Side-chain preferences of a minibinder against the protease Prp

A lone histidine sits on a loop beside an otherwise helical and largely nonpolar site on the target, the ribosomal processing cysteine protease Prp from unclassified Bacillota. The binder is a 76-residue miniprotein. All structures and binding changes described here are computational predictions rather than experimental observations.

Target sequence: MITLRVWRDAGANVVRYRLNGHSPSGEAGNNVVCAAVSALAIATANGLEAVVGATVTAKSGPGCLDCEVVWPTRADAGADASSEGIRLRAQAVLDTMLLGMQSISQEHPHDLKVIDEWNAGK

Starting design: SSEERRAIKEGFAVYFLGYRDQIESGELKDKRARELVLNAMVAIYRRFVRLFGDDSEDAEEVRAYLAEAEELVRRS

The predicted pose of the binder on its target:
């Protein structure tokens, strides 16, 4: 079972995702789903930095990929028009990842579970 | 809404570019895994069309990326 967990801020923007149960070195029971999920997660992290220009903290290890986007604060608002464009594009990339993962989960519900933390605990 | 449409098209482009890179580098070799990612991109396109229609330049770009992704899977 691979678990994708996402966290959102107060504005419902995805700000972090974590993939658990994924292992580049391990043999999970379903390597096909693991490979597809890894491809989407890696493309997202790389694209946020290289294409969008967002500041990203990404950590990977055995069975885990954790990616967090660092949004500019209001204290940084002096360059704000550029920062807002980055935020919008980064949000679109992250939402696109979530849609792709949900599609895989629908086809393989026993292999991938998506947990969305926005108001889920309320 | 045209800002949202453009941003989602750009997000799709990020996905396509990353996908192509992983196929060309050999990091994503399994054809069934490639097809799963392709199906996810199709689902994203279908959501795009439902929200924004299929008659914009942005929709044409998303379709073009999807067609290229399909060709990459066919060649592998």
């Amino acid at each position: 079972m691979i678990t994708l967990r996402v966290w959102r801020d107060a504005g419902a923007n995805v700000v972090r995702y974590r993939l658990n149960g994924h292992s580049p070195s391990g043999e999970a029971g379903n390597n096909v789903v693991c490979a597809a999920v890894s491809a989407l997660a890696i493309a997202t992290a790389n694209g946020l930095e290289a294409v969008v220009g967002a500041t990203v903290t990404a950590k990977s290890g055995p069975g885990c990929l954790d990616c967090e986007v660092v949004w500019p604060t209001r204290a940084d608002a002096g360059a704000d028009a550029s920062s807002e464009g980055i935020r919008l594009r980064a949000q679109a990339v992250l939402d696109t990842m979530l849609l792709g993962m949900q599609s895989i989960s629908q086809e393989h519900p026993h292999d991938l579970k998506v947990i969305d933390e926005w108001n889920a605990g309320k | 809404s045209s800002e949202e449409r453009r941003a989602i098209k750009e997000g799709f482009a990020v996905y396509f570019l990353g996908y192509r890179d992983q196929i060309e580098s050999g990091e994503l070799k399994d054809k069934r895994a490639r097809e799963l990612v392709l199906n996810a991109m199709v689902a994203i396109y279908r959501r795009f069309v439902r929200l924004f229609g299929d008659d914009s330049e942005d929709a044409e770009e998303v379709r073009a990326y999807l067609a290229e992704a399909e060709e990459l899977v066919r060649r592998s």

At the start, the binder's first helix lays V14 against target G47, V51 and V93, and Y15 against target L40, T96 and M97. The connecting loop brings L28 to the surface, and the second helix presents a row that includes L36, A40 and I44, with L36 reaching the target's histidine, H108. Each trial makes one change to the working design, the best version so far, and is judged against it.

The first trial, L36R in the binder's second helix, is predicted to weaken binding. The leucine rests among target V32, V33, A36 and H108, whereas the arginine variant cannot be placed reliably on the target. A long, charged side chain probably suits this mostly nonpolar patch poorly, and the starting design stands.

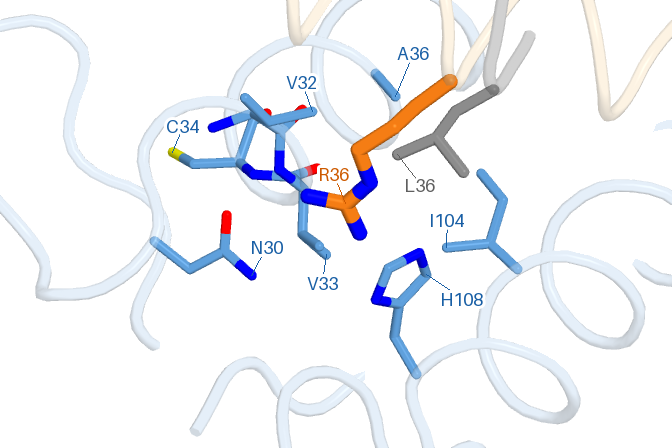
L36R is overlaid on the earlier design's pose, with the old side chain in gray, the new one in orange and target residues including V32, V33, A36 and H108 in blue. Dashes in these pictures mark polar contacts in a single prediction; the text follows the consensus of the predictions, so the two can differ.

For Y19F, in the first helix, the predicted effect is positive. Neither ring keeps a steady hold on the target, so direct contacts do not explain the benefit of removing the hydroxyl. Elsewhere, binder Y15 gains contact with target T44, while binder A33 and V37 lose touch with target A35 and L40, respectively, which suggests a small shift in seating. F19 enters the working design.

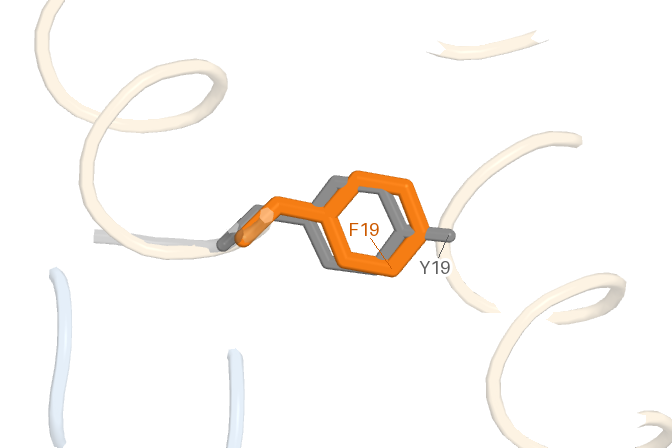
Y19F is shown with no target residue near enough to draw.

L36Q is predicted to weaken binding. In the working design, the leucine lies against target V33, A36, I104 and H108. Glutamine touches and hydrogen bonds to H108 but gives up the other partners, although binder A40 now meets target I104. The new polar bond apparently does not repay the lost nonpolar packing, and leucine stays.

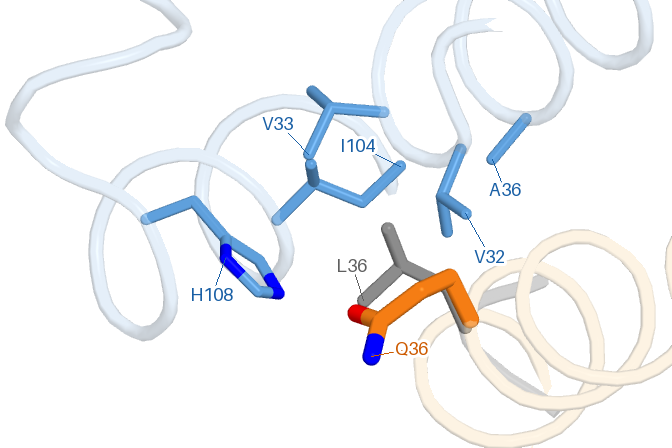
L36Q appears among target V32, V33, A36, I104 and H108.

In the binder's loop, L28R has a negative predicted effect. Leucine covers target A35 and A39, and no dependable bound arrangement emerges with arginine in its place. The alanine methyl groups offer nothing to pair with a charge, which may account for the result.

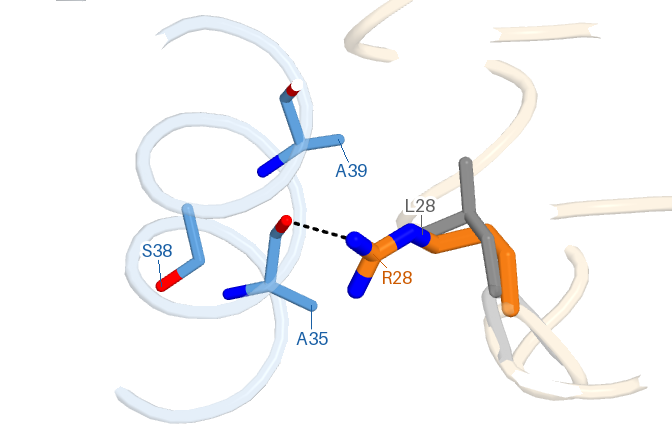
L28R is drawn beside target A35, S38 and A39.

The change A40Q, in the second helix, is predicted to weaken binding. Alanine sits directly against target G100, where the absence of a side chain lets the helices approach closely. How the glutamine variant would dock is uncertain, but the likely difficulty is a lack of room for its longer side chain.

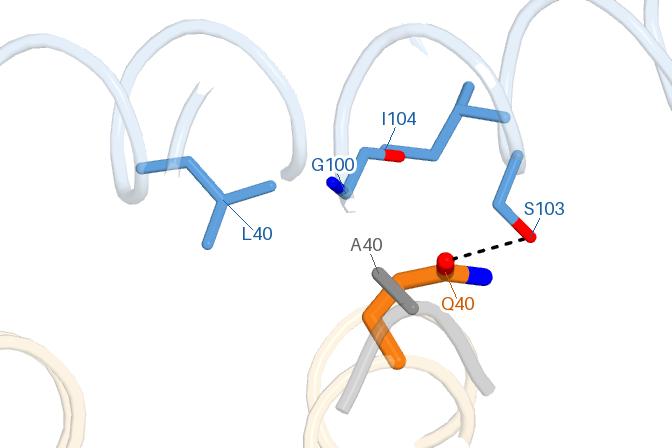
A40Q is shown with target L40, G100, S103 and I104.

R32K, early in the second helix, leaves predicted binding essentially unchanged. Both side chains lean on target V32, presumably through their hydrocarbon stems, so the kind of charged tip seems to matter little. The working design keeps arginine.

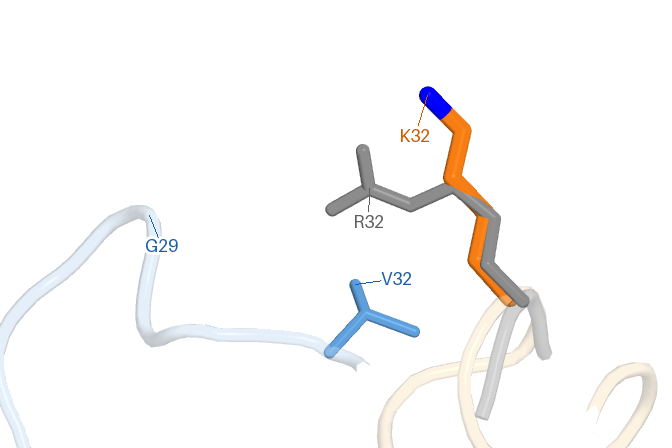
R32K appears next to target G29 and V32.

With L28K, the predicted effect is negative. The leucine's contacts with target A35 and A39 give way to a complex whose geometry cannot be assigned with confidence. Lysine and arginine thus fare alike, suggesting that this loop position prefers a nonpolar group to a long, positively charged one.

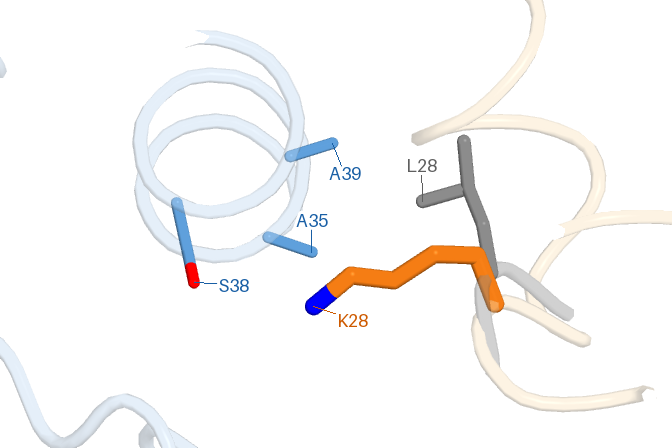
L28K is set against target A35, S38 and A39.

Further along the second helix, I44T is predicted to weaken binding. Isoleucine fits against target T96 and G100, while threonine only grazes these residues and L99. The shorter, more polar side chain probably leaves the space between the helices underfilled, and the change is dropped.

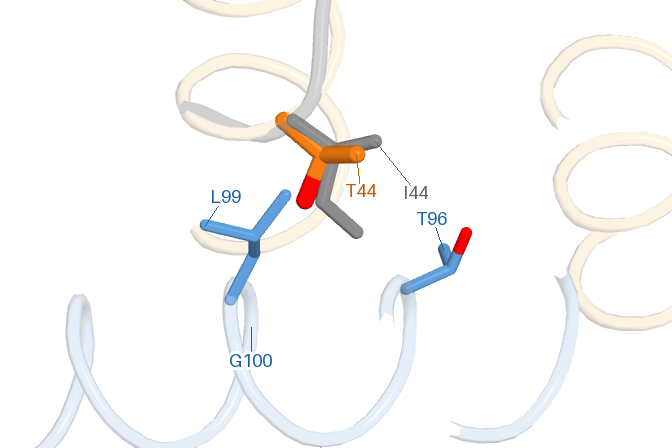
I44T is drawn with target T96, L99 and G100.

F12N, in the first helix, is predicted to strengthen binding greatly. The phenylalanine has no stable target partner, and asparagine merely brushes target T96. Hydrogen bonds appear elsewhere, from binder N39 to target E107 and from binder R47 to target T96, while binder V14 loses target V51. Replacing the bulky ring may let the second helix settle more favorably, although the local contact alone cannot explain so large a gain. N12 is carried forward.

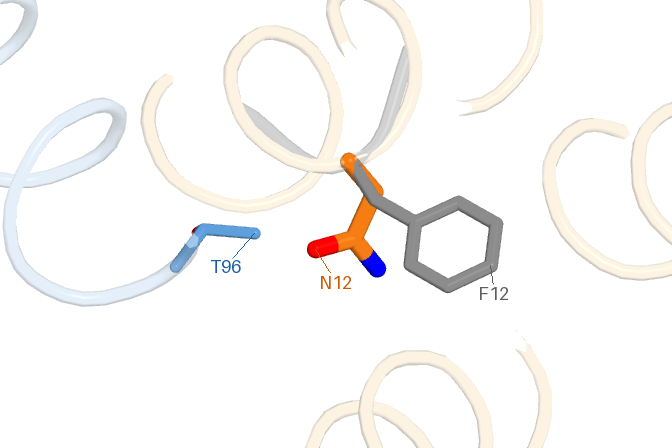
F12N is shown near target T96.

The predicted effect of N39R, in the second helix, is positive. Asparagine hydrogen bonds to target E107, whereas arginine lies along that glutamate and forms a salt bridge with it. Binder V14 also recovers its contact with target V51. Reach and complementary charge plausibly explain the gain, since arginine here has an acidic partner that the patches facing binder positions 28 and 36 lack. R39 joins the working design.

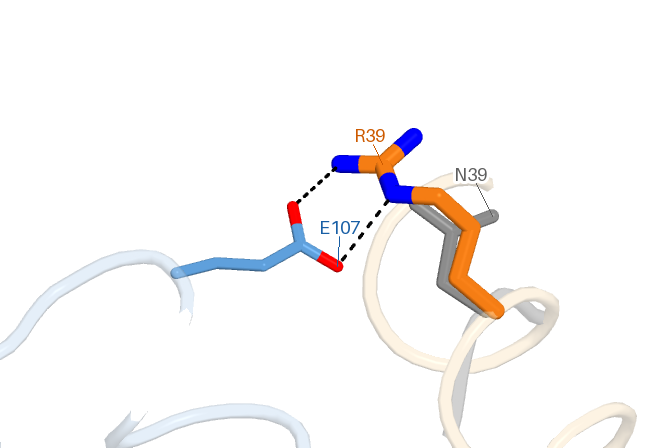
N39R appears alongside target E107.

Q22M, in the first helix, is predicted to weaken binding. Glutamine touches target A39 and hydrogen bonds to its backbone. Methionine spreads across target A39, I42 and A43 but forfeits that bond, and the one between binder R47 and target T96 also disappears. Broader nonpolar contact seems a poor exchange for a well-placed amide, so glutamine remains.

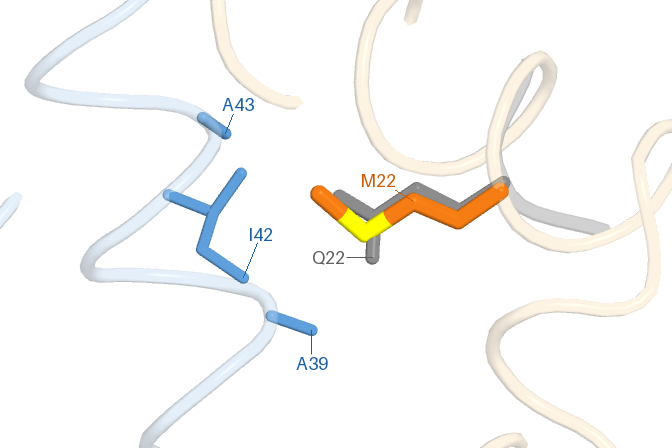
Q22M is drawn with target A39, I42 and A43.

For I8L, also in the first helix, the predicted effect is about neutral. Isoleucine skims target A92, and leucine skims both A92 and T96. Binder Y15 gains a hydrogen bond to the backbone of target M97 without evident benefit. The position looks too peripheral to distinguish these isomers, and isoleucine is retained.

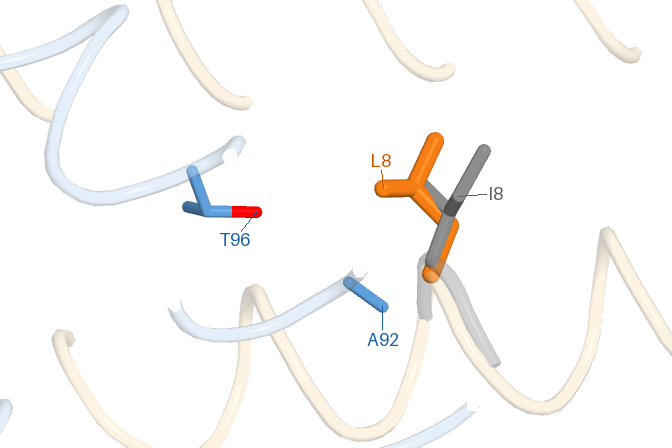
I8L is shown near target A92 and T96.

At the binder's C-terminus, S76V has a negative predicted effect. Neither residue makes lasting contact with the target. The hydrogen bond from binder R47 to target T96 is lost, but the contacts do not reveal how a change at the chain's end would cause this. Serine stays.

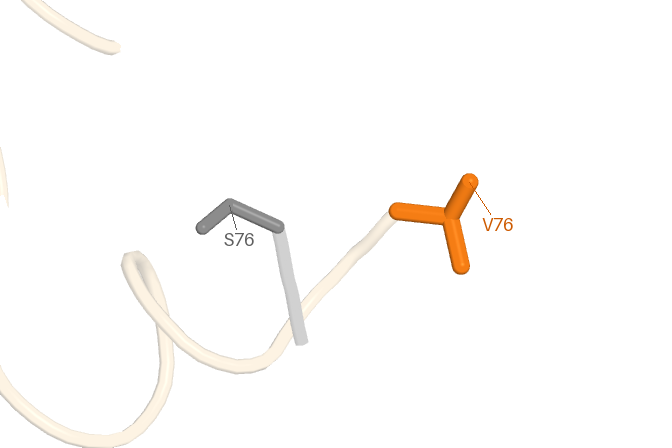
S76V is shown without target residues, none being close enough to draw.

The reversal N12F is predicted to weaken binding. The light touch on target T96 goes, along with the bond from binder R47 to that threonine. New contacts from binder Y15, L28 and A40 to target M97, A39 and I104, respectively, do not compensate. Asparagine is therefore preferred with either residue tried so far at binder position 39, probably for an indirect reason, and it is kept.

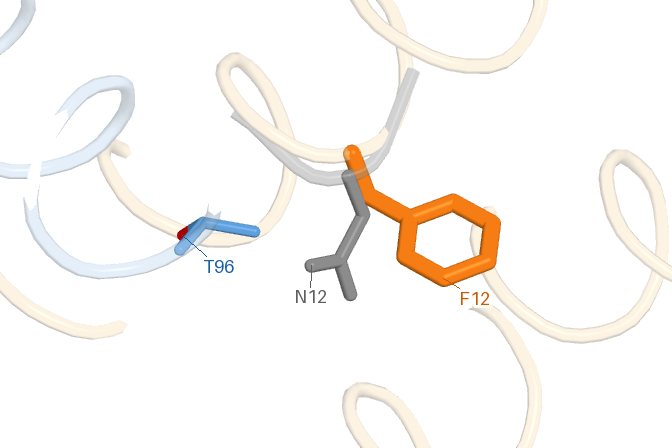
N12F appears near target T96.

K29Q, in the binder's loop, makes no appreciable difference to predicted binding. Neither lysine nor glutamine engages the target steadily, which is consistent with the charge being dispensable here. The working design is left as it is.

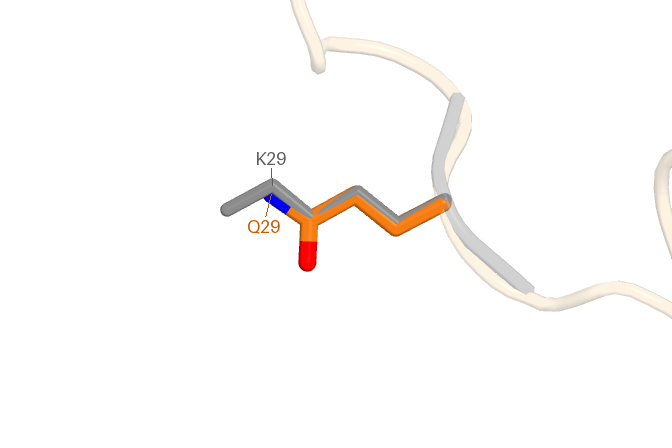
K29Q is shown with no target residue in drawing range.

Y15A, in the first helix, is predicted to weaken binding. The tyrosine nestles among target L40, A43, T44, V93, T96 and M97, hydrogen bonding to T44 and to the backbone of V93. Alanine reaches only T96. Binder F19 picks up target L40 and A43, perhaps partly filling the vacancy, but binder Q22 loses its bond to target A39. Tyrosine, which stays, appears to supply both the bulk and the polar tip that this pocket accommodates.

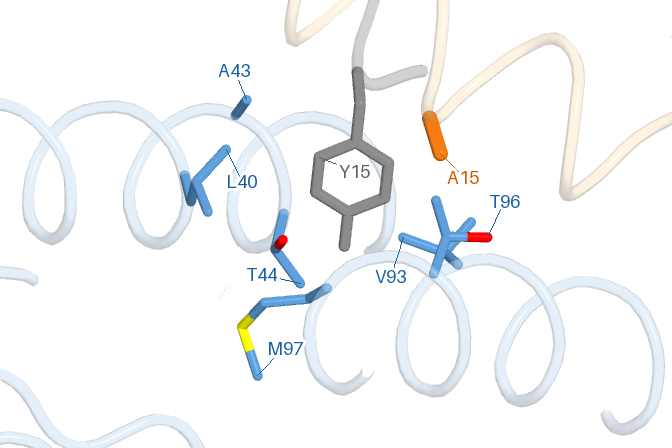
Y15A is surrounded by target L40, A43, T44, V93, T96 and M97.

The predicted effect of I44A is negative. Isoleucine now rests on target T96, L99 and G100, whereas alanine scarcely reaches T96 and L99, and neighboring binder R47 loses its bond to target T96. Together with the threonine result, this points to a need for nonpolar bulk, and isoleucine is kept.

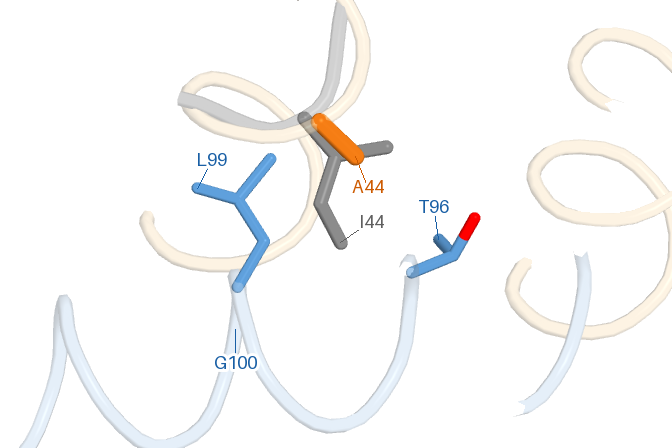
I44A is drawn beside target T96, L99 and G100.

R39H is predicted to weaken binding sharply. Histidine still touches target E107, but the salt bridge is gone, as is the bond from binder R47 to target T96. Being shorter and mostly uncharged near neutral pH, histidine probably cannot replace the arginine's electrostatic pairing, and the change is discarded.

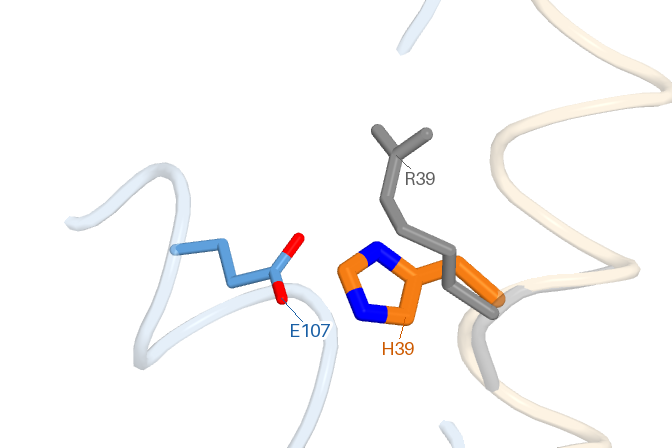
R39H is shown next to target E107.

The best design overall carries Y19F, F12N and N39R. It is predicted to bind far more strongly than the starting design, and its interface is modelled with confidence.

Final design: SSEERRAIKEGNAVYFLGFRDQIESGELKDKRARELVLRAMVAIYRRFVRLFGDDSEDAEEVRAYLAEAEELVRRS

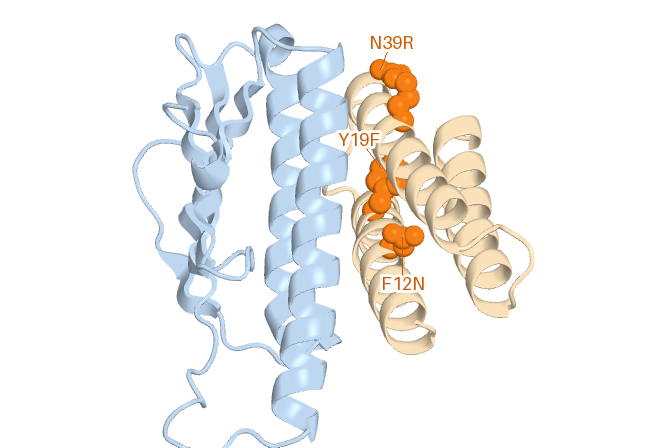
The whole final complex shows the target in pale blue and the binder in pale orange, with side chains that differ from the start as orange spheres.

Against this target, the predictions favor a closely fitted nonpolar interface supported by specific polar pairings. On the binder's first helix, that means tyrosine at position 15, filling the pocket around target T44 and V93, and glutamine at 22, bonding to the backbone of target A39. The loop and second helix do best with leucine at 28 and 36, a small residue at 40 opposite target G100, and the bulk of isoleucine at 44. At position 39 they favor arginine, long and positive, facing target E107.

Away from the main contacts, the predictions prefer asparagine to phenylalanine at binder position 12 and phenylalanine to tyrosine at 19, and they tolerate the modest changes tried at 8, 29 and 32. They argue against charged or polar replacements for the interface leucines, added bulk at 40, smaller side chains at 15 or 44, and changes that keep contact but surrender the hydrogen bond at 22 or the salt bridge at 39.